Mutating a minibinder against a PadR family regulator

The target was a PadR family transcriptional regulator from Bacillota.

Target sequence: MQKEDYIVMILLRLLTVKDLYGYEMMEKLEILSNEYFKLKAGTLYPILHNMEELELIESYEEKADNGRMRKYYCIKNKGRKALKEKKSQWDKYVLMINNIVEGEIIYDN

Starting binder sequence: DPDQEEAEALLAKLLGYTPEDLAFYRDFQNRHRERLDAAEAGGPDAGDDAFDIMEEYLRRFKAFKAAQ

This is the structural model for those sequences.
């Protein structure tokens, strides 16, 4: 499994909790992953834009406490379906690996 | 730059960026490196500046793709 296989799943998961703006997504991703994912805006924004083009998420602007307009992201129904499918694929992968590593292996002679 | 190399690999695999797309992305990042670095170092409000800069990137990238 490579980062691209599950980064979209993780971003979608973050948005199931609440709508987030770009910096907030970057910050929460870094914290929750124990710094495994340290995506800067230069990387994260193109990914979010692509997810928006695929209609997994949508964006809207809202005024922050400091009067600044911020772009928030909201998960769409297509995004929820994609998250569920990606989670199912991940669970199957983990189960397969665990069965090999933890299971009993017997070779025929 | 290792961080940018990792980002480019992710953009290629996830978004299908071509070598020409990556060159455009790299050039933009290099031209705006100080602004992006300062915005990311400055906390939540300055972090919004980094995303605003990347909004300009997207506008220019779309124009770049249309010209091909």
């Amino acid at each position: 499994m490579q980062k691209e296989d599950y980064i979209v799943m993780i971003l979608l998961r973050l948005l199931t909790v609440k709508d987030l703006y770009g910096y907030e997504m970057m910050e929460k991703l870094e914290i929750l992953s124990n710094e495994y994912f340290k995506l800067k805006a230069g990387t994260l924004y193109p990914i979010l834009h692509n997810m928006e083009e695929l209609e997994l998420i949508e964006s809207y602007e809202e005024k922050a406490d400091n009067g600044r307009m911020r772009k928030y992201y909201c998960i769409k129904n297509k995004g929820r379906k994609a998250l569920k499918e990606k989670k199912s694929q991940w669970d199957k992968y983990v189960l397969m690996i665990n069965n090999i590593v933890e299971g009993e292996i017997i070779y025929d002679n | 730059d290792p961080d940018q190399e990792e980002a480019e690999a992710l953009l290629a695999k996830l978004l299908g960026y071509t070598p020409e797309d990556l060159a455009f992305y790299r050039d933009f990042q290099n031209r705006h490196r100080e602004r992006l670095d300062a915005a990311e170092a400055g906390g939540p409000d300055a972090g919004d500046d980094a995303f605003d800069i990347m909004e300009e990137y997207l506008r220019r990238f779309k124009a770049f793709k249309a010209a091909q």

Every structure and every verdict on binding here came from computation, not from experiment.

The first candidate carried Q29M in the binder's second helix and G47Q in its third. The original residues only grazed the target's G42 and Y23, respectively. With these mutations, predicted binding improved, and the candidate became the incumbent. M29 now rested against G42 and Q47 against Y23. Both probably filled loosely occupied space, though their contributions could not be separated.

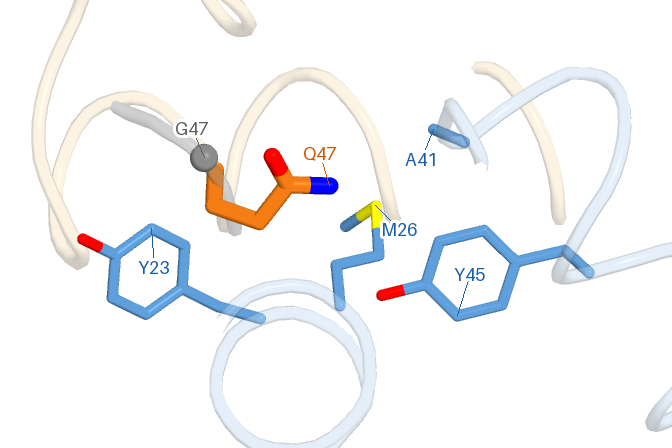
G47Q near target Y23, M26, A41 and Y45, with the old side chain gray, the new one orange and target residues blue. The close-ups each come from a single predicted structure, whose polar contacts are dashed; the text goes by what most predictions agree on, which may be fewer bonds.

Q47F replaced that glutamine, which leaned on the target's Y23. The result was likely a better binder than the incumbent, and took its place. The phenylalanine kept Y23 and also reached the target's G22, M26, A41 and L44. A large nonpolar ring apparently suited this mostly hydrophobic patch better than a polar amide did.

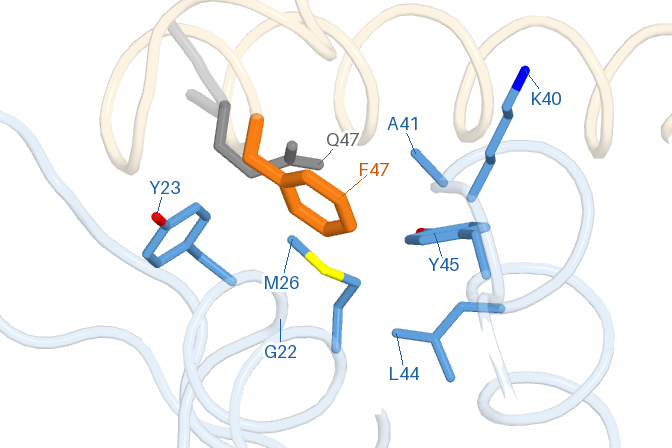
Q47F amid target G22, Y23, M26, K40, A41, L44 and Y45.

The next candidate combined Y25H with F47I. The binder's Y25, in the second helix, lay against the target's G42 and hydrogen-bonded to its backbone, while F47 occupied the patch just described. According to the structural model, the pair decreased binding, so the incumbent stayed. Histidine kept the hydrogen bond but not the packing, and isoleucine reached only Y23. The binder's F51 also lost the target's L44, L48 and Y73. Smaller side chains probably left the surface underfilled, but neither mutation could be blamed alone.

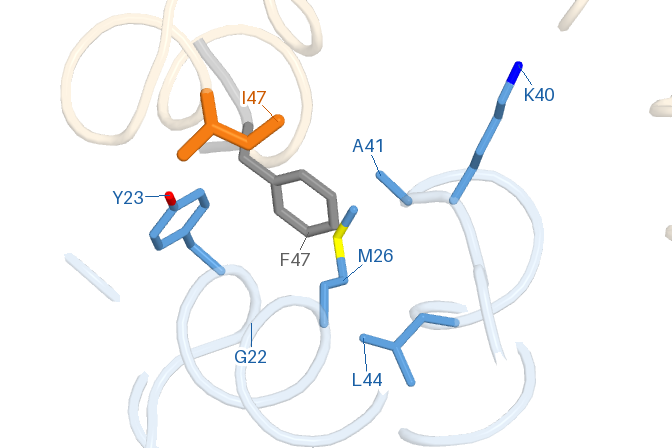
F47I with target G22, Y23, M26, K40, A41 and L44.

D3L and A7S altered the binder's first helix, where D3 formed a salt bridge with the target's K40 and A7 touched T43. Predicted binding was essentially unaffected, and neither was kept. Leucine lay along K40, and serine added a hydrogen bond to T43. These contacts may simply have offset the lost salt bridge.

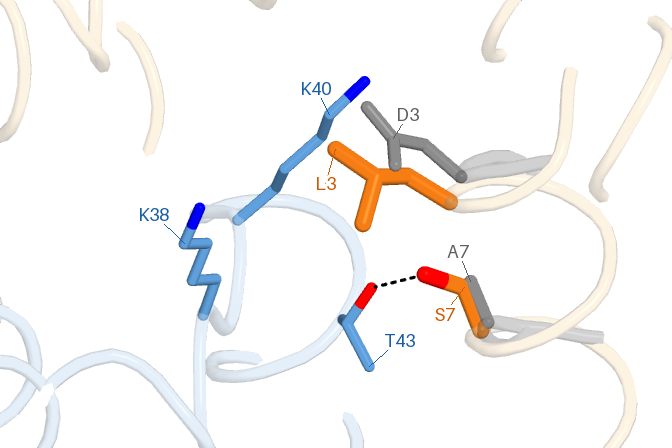
A7S and D3L beside target K38, K40 and T43.

A7D came with K13E, also in the first helix. The binder's A7 and K13 rested against the target's T43 and E4, respectively. This candidate was likely on par with the incumbent, which remained. Aspartate hydrogen-bonded to T43, while glutamate put a negative charge close to E4, and the binder's D3 lost its salt bridge. Either gains and losses cancelled or these polar contacts mattered little.

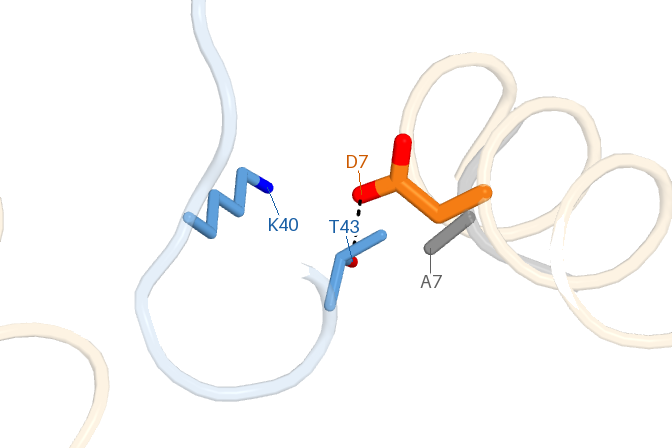
A7D near target K40 and T43.

Y17R changed a binder loop residue that only brushed the target's P46, and F47Y changed the ring seated among the target's G22, Y23, M26, A41 and L44. In the model, the pair left binding about the same and was not adopted. Arginine found no lasting contact. Tyrosine kept most of the packing, lost L44, and hydrogen-bonded to the backbone of the target's L39 and A41. The patch seemed to accept either aromatic ring, with no evident reward for the hydroxyl.

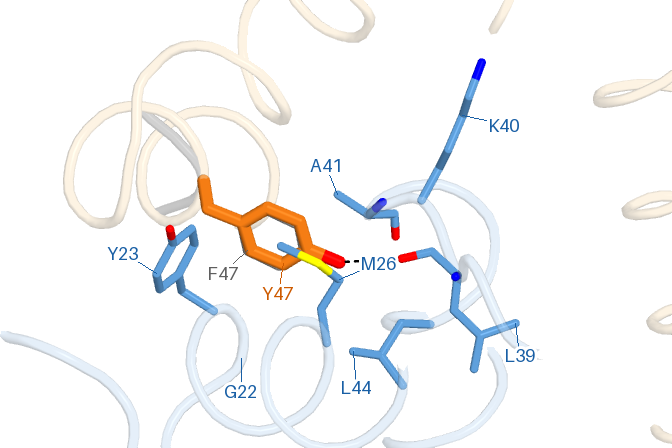
F47Y among target G22, Y23, M26, L39, K40, A41 and L44.

K62E reversed a charge late in the binder's third helix, where lysine had only marginal contact with the target's H49 and E53. Predicted binding hardly changed, and the incumbent stood. Glutamate still skimmed H49, suggesting that the position was too peripheral for its charge to count.

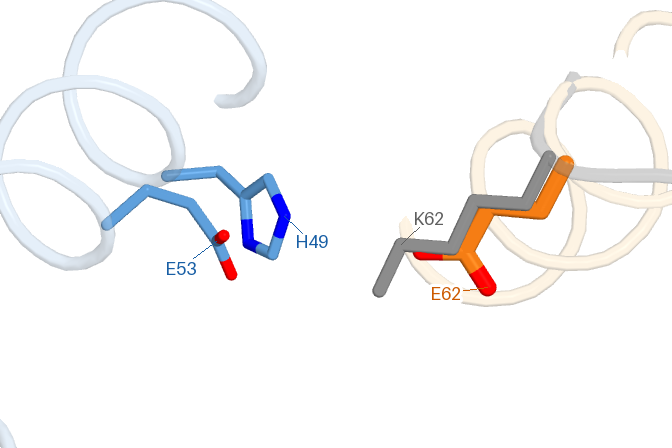
K62E beside target H49 and E53.

E40S and E55P followed. The binder's E40, in the second helix, lay against the target's K40 and hydrogen-bonded to the backbone of A41, while E55, in the third, rested on Y45. The candidate was likely a far poorer binder than the incumbent and was dropped. Serine and proline kept the packing, but the hydrogen bond disappeared, the binder's F47 and F51 both lost the target's L44, and F51 also lost L48. Proline, which lacks a backbone amide hydrogen, may have distorted the helix bearing both rings, although the serine could also have been responsible.

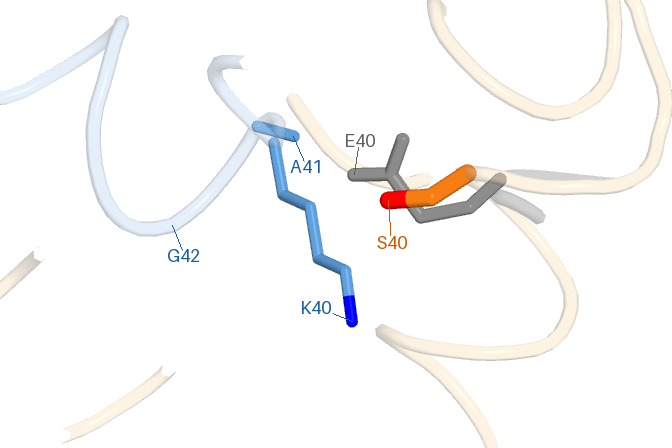
E40S near target K40, A41 and G42.

A7G and L10I returned to the binder's first helix, where A7 touched the target's T43 and L10 touched I7. According to the structural model, they left binding unaffected, and neither was retained. Glycine nearly lost T43, whereas isoleucine contacted the target's E4, I7, T43 and I47. One side chain may have made up for the other, but wider contact brought no net gain.

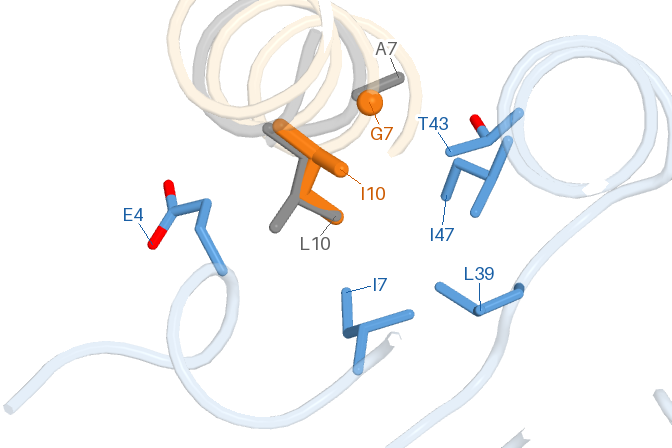
L10I and A7G with target E4, I7, L39, T43 and I47.

Y25S was paired with A50M. The binder's Y25 supplied packing and a backbone hydrogen bond at the target's G42, while A50, in the third helix, scarcely reached A41. Predicted binding suffered badly, and the incumbent was kept. Serine made no stable target contact, and methionine settled against A41, which the binder's F47 lost. Serine was probably too short to reach G42, and methionine may have crowded the ring, but the two effects were not isolated.

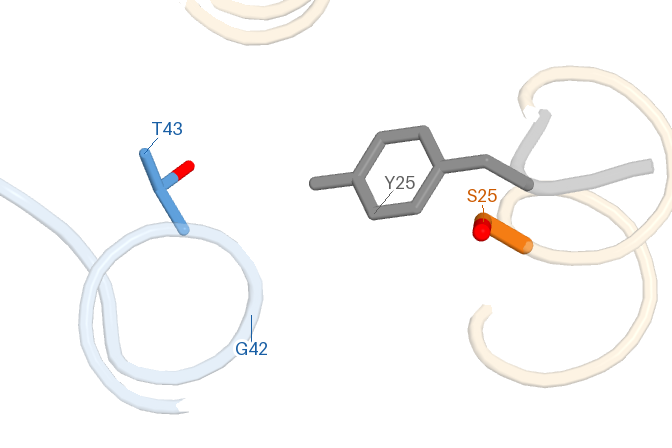
Y25S near target G42 and T43.

F51P and E55D both fell in the binder's third helix. F51 contacted the target's G22, A41, L44, Y45, L48 and Y73, and E55 lay against Y45. The result was likely on par with the incumbent and did not replace it. Proline retained only Y45, while aspartate formed a salt bridge with the target's K71. Elsewhere, the binder's F47 gained Y45, and its D45 and D48 engaged the target's N66. These gains may have compensated, but the contacts did not readily explain why losing the ring and placing proline in a helix cost so little.

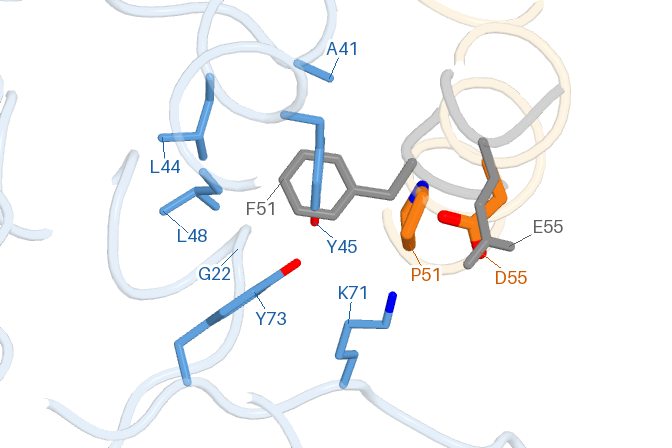
F51P and E55D with target G22, A41, L44, Y45, L48, K71 and Y73.

F51I then changed the same broadly connected phenylalanine on its own. In the model, it decreased binding and was discarded. Isoleucine held only the target's Y45, and the binder's F47 lost L44. Lost packing was a plausible cause, but not the whole story, since proline had given up the same contacts without a net penalty when accompanied by E55D.

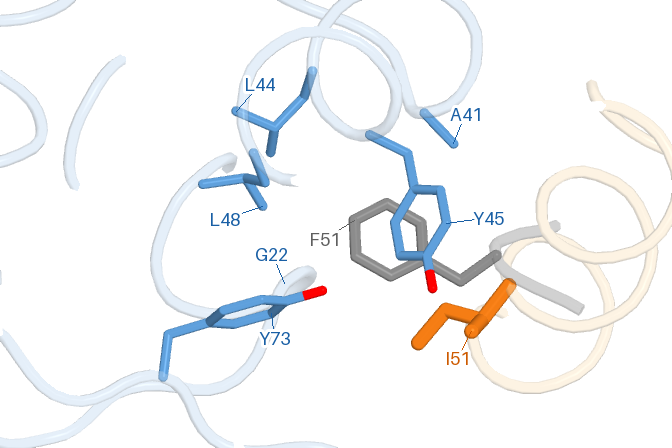
F51I amid target G22, A41, L44, Y45, L48 and Y73.

Y17W was combined with D49R. The binder's loop residue Y17 was only just in reach of the target's P46, while D49, in the third helix, formed a salt bridge with R68. Predicted binding improved, and this candidate became the incumbent. Neither new side chain touched the target consistently, so direct contacts did not explain the gain. The binder may have settled differently: its L11 gained the target's T43 and I47, and its K13 formed a salt bridge with E4, although its D3, L15 and Y25 each lost some contact.

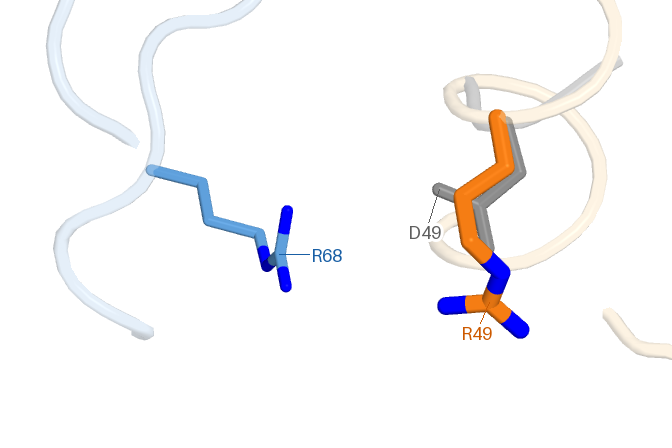
D49R near target R68.

E55D was next tried alone, shortening a glutamate that rested on the target's Y45 and formed a salt bridge with K71. It was likely on par with the incumbent and was not carried forward. Aspartate preserved both interactions and added a hydrogen bond to Y45, so either acidic side chain appeared to serve.

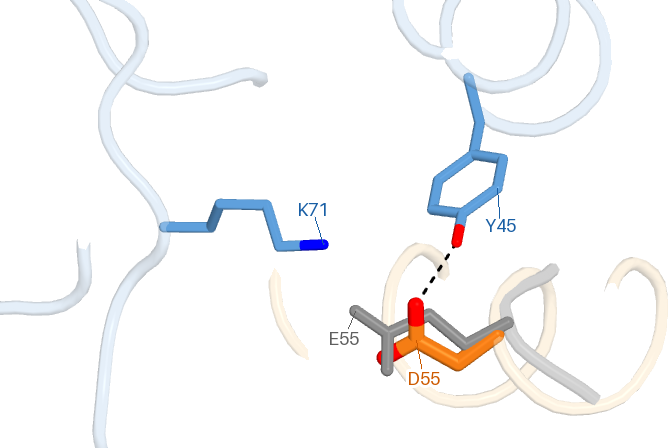
E55D beside target Y45 and K71.

E6D shortened an acid in the binder's first helix that was paired with the target's K3. According to the structural model, binding was unaffected, and the incumbent remained. Aspartate made no persistent target contact, and the binder's K13 lost its salt bridge with E4. These charge pairs probably contributed little, as is common where water competes for them.

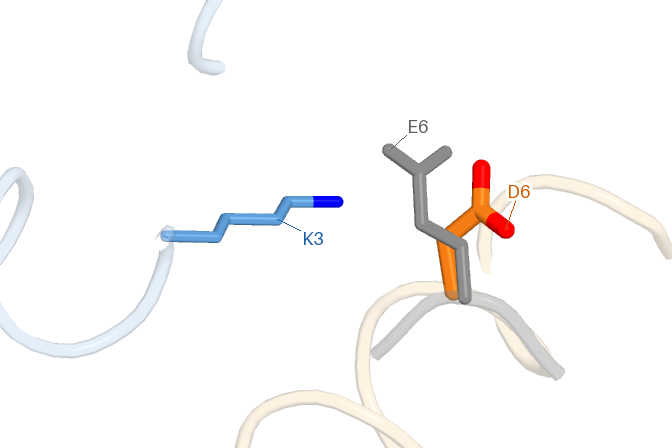
E6D near target K3.

K13F and L58M changed the binder's first and third helices. K13 lay against the target's E4 and formed a salt bridge with it, while L58 touched Y45 and H49. Predicted binding stayed about level, and neither mutation was kept. Phenylalanine still lay against E4 without the charge pair, and methionine matched leucine's contacts. Preserving the packing seemed to be enough.

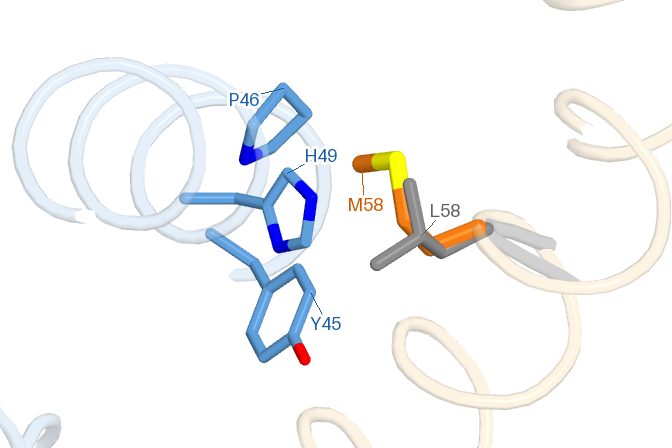
L58M with target Y45, P46 and H49.

The best design overall was the incumbent established by Y17W and D49R, which also carried Q29M and, by way of glutamine, G47F. It was predicted to bind far better than the starting design, with a confidently modelled interface.

Final binder sequence: DPDQEEAEALLAKLLGWTPEDLAFYRDFMNRHRERLDAAEAGGPDAFDRAFDIMEEYLRRFKAFKAAQ

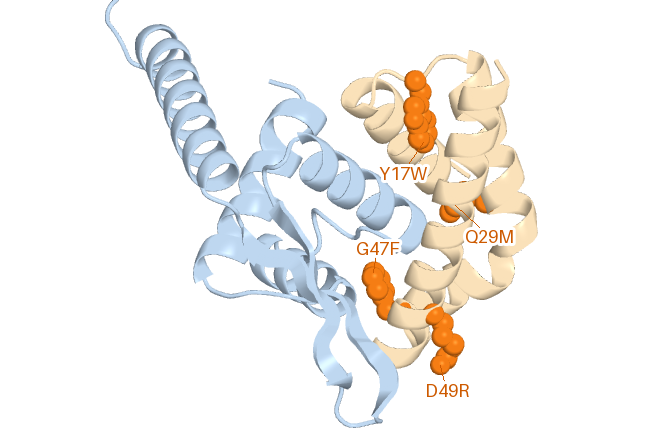
The final complex, with the target pale blue, the binder pale orange and side chains that differ from the start as orange spheres.

Against this target, the predictions favored an aromatic ring at binder position 47, covering the target's G22, Y23, M26 and A41, and phenylalanine over isoleucine at 51, beside the target's L44, Y45, L48 and Y73. The best design also covered the target's G42 with Y25 and M29, and placed nonpolar L10, L11, L14, M54 and L58 along the target's E4, V8, P46, I47, Y45 and H49. Either acid suited binder position 55, opposite the target's K71, while D45 and D48 paired with the target's R70. W17 and R49 were favored together for unclear reasons.

Binder positions 3, 6, 7, 13 and 62 appeared tolerant, and extra hydrogen bonds brought no clear predicted gain. The predictions argued against F51I alone and against the pairs Y25H with F47I, Y25S with A50M, and E40S with E55P, all of which weakened packing by F47 or F51.